# Redesigning a minibinder against ribonuclease P protein

Our target is the protein component of ribonuclease P from Betaproteobacteria.

Target sequence: MSRGARKEGLSRRHRFTAQGSFGPALRSPRKARGTRSLVHVLAGRPGVSRLGIALSRRVAPSSVHRNRIKRVVRELFRRHGAKAAGLDLVVAFRDRVDKVSSGELAREISGLLDQALEKAPR

Starting binder: MRRRFTREEARRILERLLRRASPRGKRELAKILQYFDERVNDNDINIADVVNFAFYIYDDYLQ

In silico complex, binder last:
Amino acid sequence: MSRGARKEGLSRRHRFTAQGSFGPALRSPRKARGTRSLVHVLAGRPGVSRLGIALSRRVAPSSVHRNRIKRVVRELFRRHGAKAAGLDLVVAFRDRVDKVSSGELAREISGLLDQALEKAPR
Amino acid sequence: MRRRFTREEARRILERLLRRASPRGKRELAKILQYFDERVNDNDINIADVVNFAFYIYDDYLQ
């Protein structure tokens, strides 16, 4: 009866590591690309966006840095209008980001989330 | 730094990750390699996107 509504504690909803998730993200024509990062934009359920973070050891070897980066991305998503747009968003990194400050990372990812709203399926 | 991948480089990377992956990682990376080989000349894939996703899949299934 009382399934406590844990805030983002249901982290499986925010992961695209399941077998079927990489294909849709890779095939999506809707990408927001930055200097070191990329957002794949997929249609989702109306009104509720989901976030996946594809973060490898190659771009951030230390788990401390990976956790910091995930926290930055999740906080940006939580506050951003894209959260309610009904999108499945996969944030990926294609260059080293462990030496990028949280402020610089936040600026880049925030801009990509803006672009994701513009590129959303109609 | 930022990687620019030729088709040959990308395929070599995917094969190396496949060889080193856990059994579950091998299954997923085999699908990625097959997808790559079938579509590398199509405009609807990006070589760098495939490689970067493969690194992520490899890490996620490392254990």

Every structure and outcome here is a prediction, with no binding measurement behind it.

## M1S, Y56H and D59M

We begin with three binder residues. Met1 grazes target Asp95 and Arg96, Tyr56 rests on target Thr17, Ala54 and Leu55, and Asp59 lies against target Ser56 and Arg57, hydrogen-bonding to the latter's backbone.

The swaps bring a large predicted loss. No reliable pose emerges, so we can only suspect that disturbing positions 56 and 59 loosens the binder's third helix from the target.

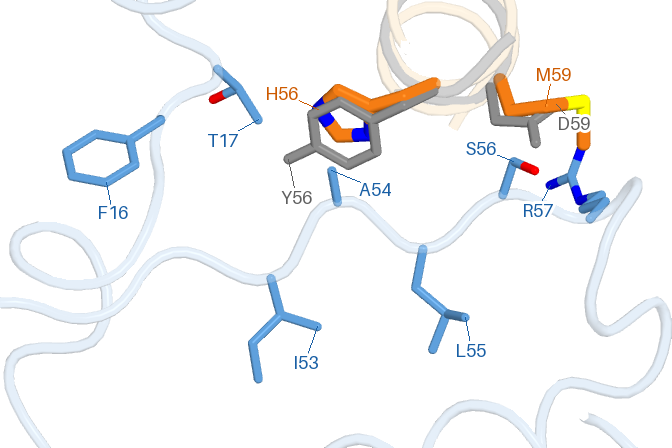
Y56H and D59M are laid onto the earlier pose near target Thr17, Leu55 and Arg57, with old side chains gray, new ones orange and target residues blue. Dashes in these pictures mark polar contacts in a single prediction; the text counts only contacts that most of the models share.

## M1S, D59N and Y61H

This variant changes Met1 and Asp59 again, along with Tyr61, which hydrogen-bonds from the binder's tail to the backbone of target Thr17.

It is predicted to impair binding, and its placement is uncertain. Asparagine removes a negative charge beside target Arg57, which may contribute.

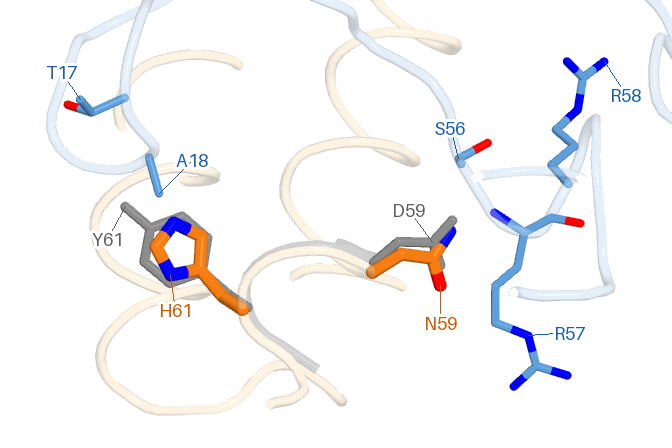
D59N and Y61H appear with target Thr17, Ser56 and Arg57.

## K31E and D44P

Lys31, in the binder's second helix, brushes target Phe22. Asp44, in the third, has no steady partner.

Predicted binding is about unchanged, so the starting binder remains our working design. Neither new residue holds the target. Elsewhere, binder Ile32 leaves target Phe22 while contacts form with target Arg58 and Arg94, perhaps an even trade.

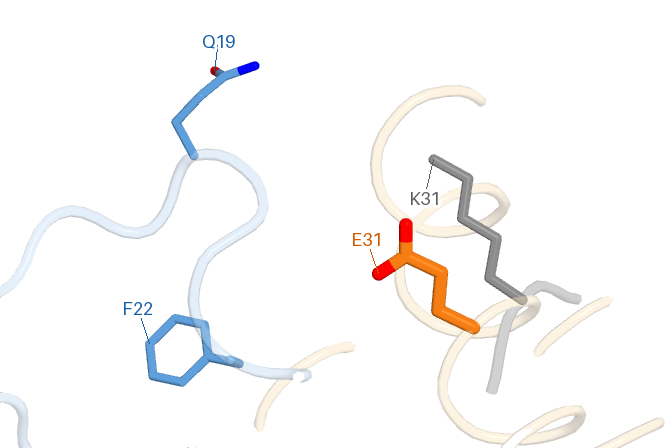
K31E is shown beside target Gln19 and Phe22.

## V50I and Y56E

Both sites lie in the binder's third helix, Val50 against target Leu26 and Tyr56 against target Thr17, Ala54 and Leu55.

The modelled interaction gets weaker, with no dependable pose. A charged glutamate may suit that partly nonpolar patch poorly, though the added bulk at position 50 could also matter.

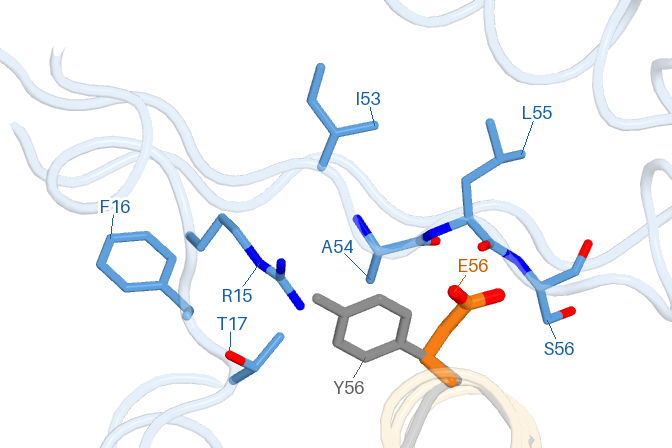
Y56E is laid onto the earlier pose near target Thr17, Ala54 and Leu55.

## Y56V and L62F

Now we pair a swap of the same tyrosine with one at Leu62, a binder tail residue with no lasting contact.

We get a predicted gain, and this becomes the working design. Val56 nestles against target Phe22, Ala54, Leu55 and Ser56, while Phe62 only skims target Arg57. A compact hydrophobic side chain plausibly fits position 56 well, but we cannot separate the two swaps.

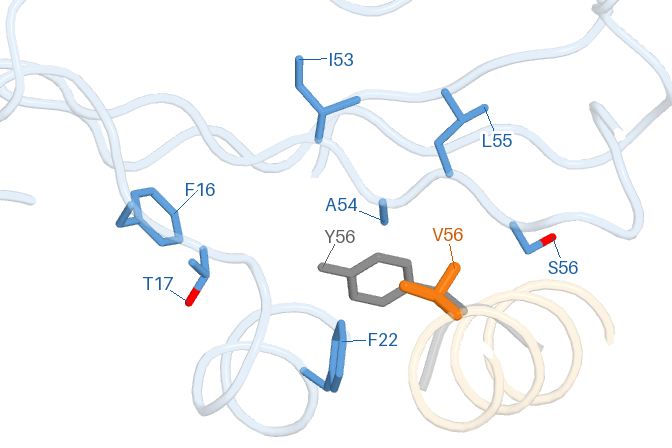
Y56V is shown among target Phe22, Ala54, Leu55 and Ser56.

## I45E, Y61G and Q63D

Ile45, in the binder's third helix, has no steady contact. In its tail, Tyr61 now grazes target Gln19 and Gln63 leans on target Arg57.

Together the swaps are predicted to improve binding, and we keep all three. Glu45 forms a salt bridge with target Arg33, and Asp63 with target Lys70 and Arg74. Gly61 and Asp63 make backbone-to-backbone hydrogen bonds with target Leu55 and Ile53, respectively, and binder Phe62 reaches target Phe16 and Ala18. Glycine's flexibility may let the tail settle along the target's strand, while the acids complement its positive charge.

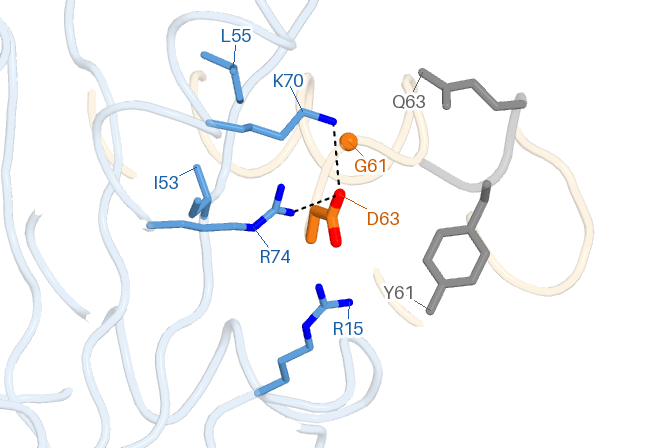
Q63D and Y61G appear near target Ile53, Leu55, Lys70 and Arg74, with the old binder laid onto the new pose.

## V56E and F62L

Binder Val56 occupies its patch around target Ala54. Binder Phe62 is now surrounded by target residues, including Phe16, Ala18, Phe22, Ala54 and Val90.

The modelled interaction gets much weaker, and no pose can be trusted. Adding a charge while removing an aromatic ring probably disrupts this hydrophobic cluster.

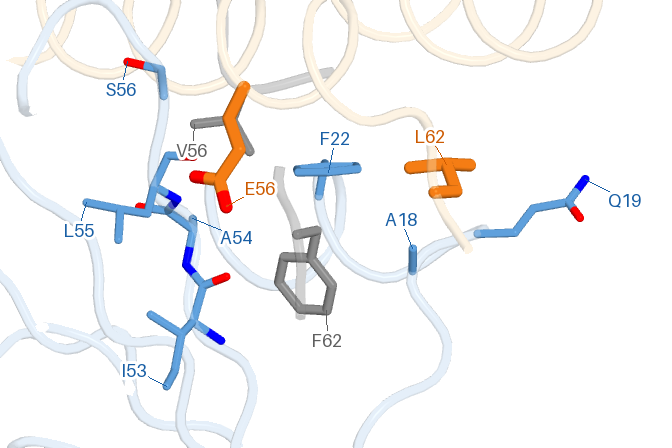
F62L and V56E are laid onto the earlier pose near target Ala18, Phe22 and Ala54.

## V56S and F62M

We stay with those two binder residues, both touching target Phe22 and Ala54.

The result is a predicted loss. Ser56 keeps the other neighbours of that position but misses target Phe22, and Met62 finds no stable contact. A flexible methionine may be a poor substitute for the broad, rigid ring.

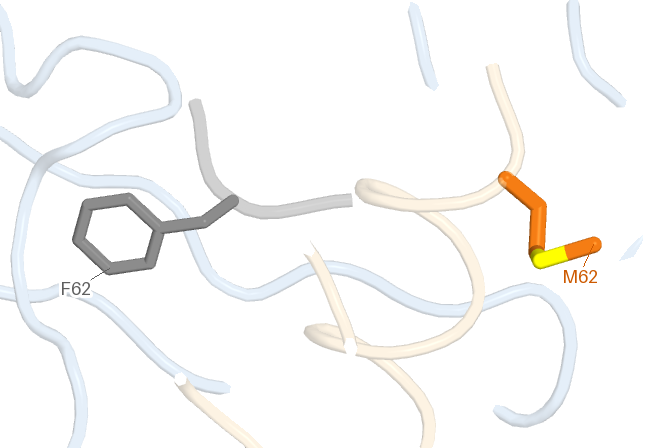
F62M is shown with the old binder laid onto the new pose and no target residue close enough to draw.

## F5I, E45Y and F62L

Phe5, in the binder's opening loop, rests on target Arg58. Binder Glu45 pairs with target Arg33, and binder Phe62 fills its pocket.

This combination is predicted to impair binding severely. None of the new residues holds the target, the pose shifts, and the tail loses its backbone bonds to target Ile53 and Leu55. Every variant replacing Phe62 has fared worse, suggesting an anchor, although it never changes alone.

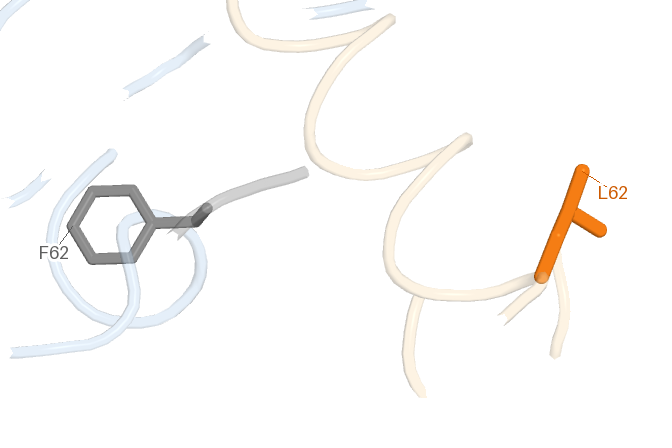
F62L appears with the old binder laid onto the new pose, without any target residue near enough to show.

## V56A and D63Q

Binder Val56 touches the target's Phe22 patch, while binder Asp63 engages target Ile53, Lys70 and Arg74.

Predicted binding holds roughly level, and the working design stays. The pose shifts, Ala56 loses target Phe22, and Gln63 has no steady partner. A new salt bridge from binder Glu38 to target Arg27 may compensate, but the contacts do not fully explain this tolerance.

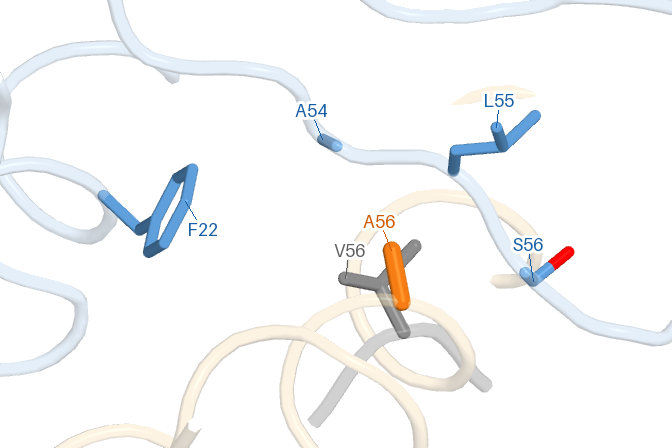
V56A is shown with target Phe22, Ala54, Leu55 and Ser56.

## K31R and Y35T

In the binder's second helix, Lys31 now has no steady contact. Tyr35 lies against target Leu26 and Arg27 and hydrogen-bonds to the leucine's backbone.

The modelled interaction gets stronger, so both swaps go forward. Yet Arg31 only brushes target Gly20, and Thr35 only grazes target Arg27. These light contacts leave the gain unexplained, though a smaller residue at 35 might help the helix settle.

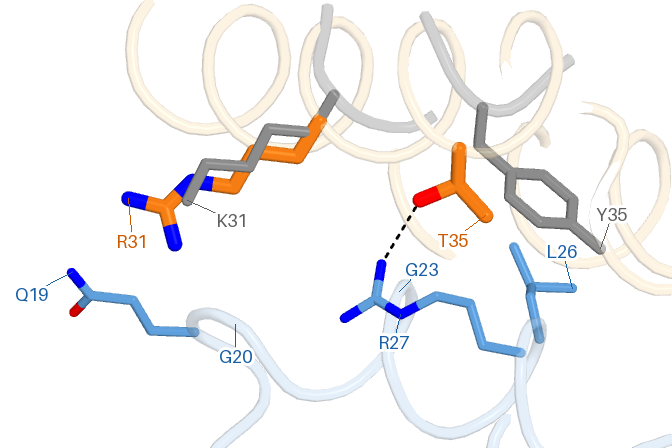
Y35T and K31R appear beside target Gly20, Leu26 and Arg27.

## V56L and G61Y

Binder Val56 sits against target Phe22 and Ala54 through Ser56, while binder Gly61 pairs its backbone with target Leu55.

Here the predicted loss is large, with no reliable pose. Both swaps add bulk, so crowding is plausible. Tyrosine occupied position 61 earlier, but that was before the tail took up its present arrangement.

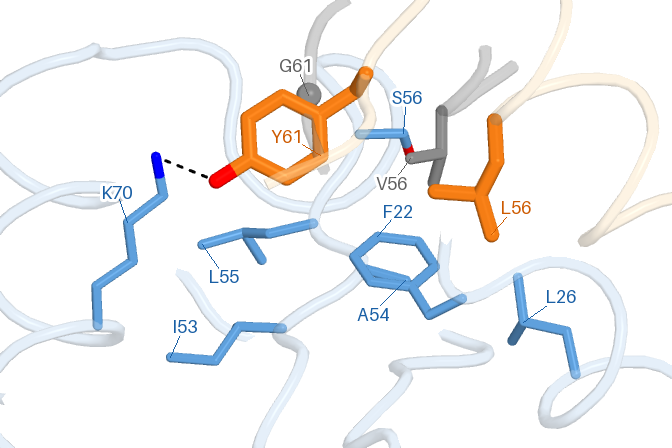
V56L and G61Y are shown near target Phe22, Ala54 and Leu55.

## R3L and N46L

Arg3, in the binder's opening loop, has no steady partner. Asn46, in its third helix, lightly touches target Arg33.

The pair yields a predicted gain and joins the working design. Leu3 rests on target Asp95, Leu46 skims target Lys31 and Arg33, and binder Met1 settles against target Val59, Asp95 and Arg96. Shedding a positive charge may help the loop approach this arginine-rich target.

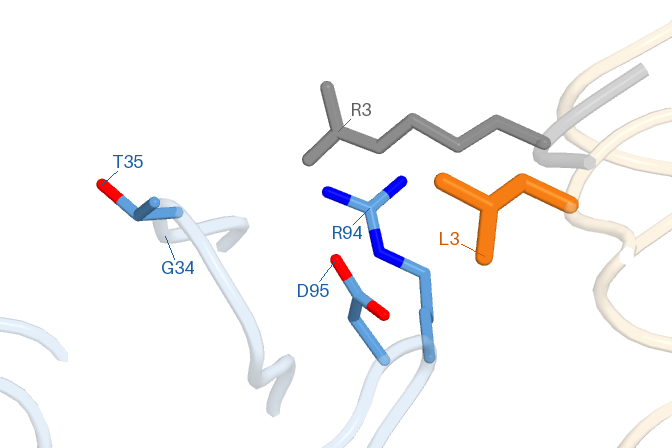
R3L is shown near target Arg94 and Asp95.

## T35Y, R39E and D60N

Binder Thr35 now contacts and hydrogen-bonds to target Arg27. In the binder's loops, Arg39 bonds to the backbone of target Leu26, and Asp60 has no lasting contact.

These swaps are predicted to impair binding. Tyr35 lies against target Leu26 and Arg27, and Glu39 forms a salt bridge with that arginine, but binder Ile32 loses target Leu26 and binder Glu45 loses target Arg94. The larger ring may displace neighbouring contacts.

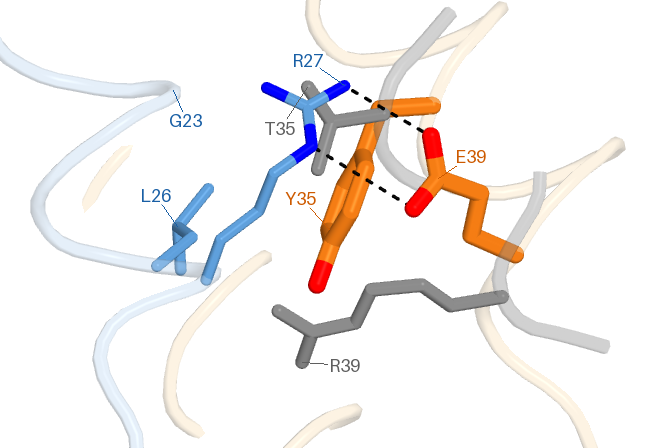
T35Y and R39E appear with target Gly23, Leu26 and Arg27.

## E15D and R39E

Glu15, in the binder's first helix, makes no steady contact, while binder Arg39 has its bond to target Leu26.

We see essentially no predicted change and keep neither swap. Asp15 stays unengaged, and Glu39 pairs with target Arg27, perhaps offsetting the lost hydrogen bond. Binder Ile32 loses target Leu26 here too, so that contact alone is unlikely to explain the previous variant.

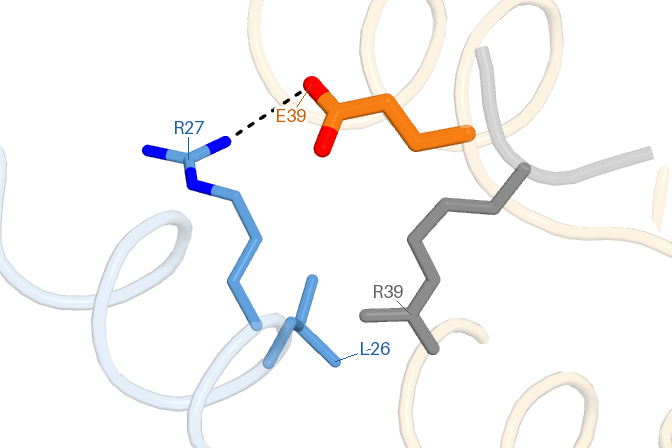
R39E is shown beside target Leu26 and Arg27.

## I13V and T35Y

Ile13, in the binder's first helix, has no steady target partner, and binder Thr35 hydrogen-bonds to target Arg27.

The modelled interaction gets weaker. Val13 stays off the target, while Tyr35 touches target Leu26 and Arg27 without that hydrogen bond. Both variants restoring tyrosine thus point toward threonine here, although Val13 could also affect the binder's own packing.

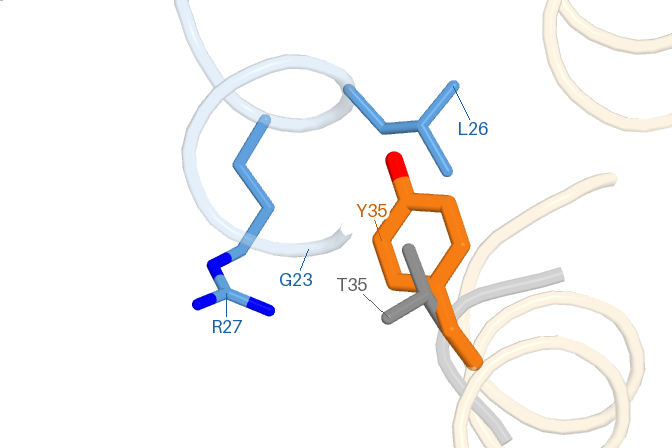
T35Y is shown with target Gly23, Leu26 and Arg27.

## What the target wants

The best design carries R3L, K31R, Y35T, I45E, N46L, Y56V, Y61G, L62F and Q63D, for a large predicted gain over the start and a confidently modelled interface.

Final sequence: MRLRFTREEARRILERLLRRASPRGKRELARILQTFDERVNDNDELIADVVNFAFVIYDDGFD

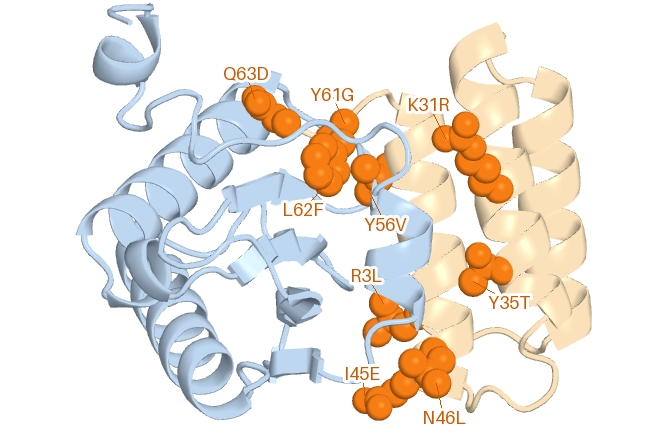
The final complex shows the target in pale blue and the binder in pale orange, with side chains that differ from the start as orange spheres.

The predictions favor a hydrophobic centre, where binder Ile32, Val50, Phe53, Val56, Ile57 and Phe62 together cover target Phe22, Leu26, Ala54 and Val90. They prefer a compact nonpolar residue at binder position 56, an aromatic ring at 62, and glycine at 61, where the tail pairs with the target's backbone.

Around that centre, they favor threonine at 35, leucines at 3 and 46, and acids facing the target's basic residues: Glu45 and Asp49 by target Arg33, Asp59 by target Arg57, and the apparently replaceable Asp63 by target Lys70 and Arg74. Bearing in mind that every swap came with others, the predictions argue against charge or extra bulk at 56, a large residue at 61, tyrosine at 35, and giving up the ring at 62.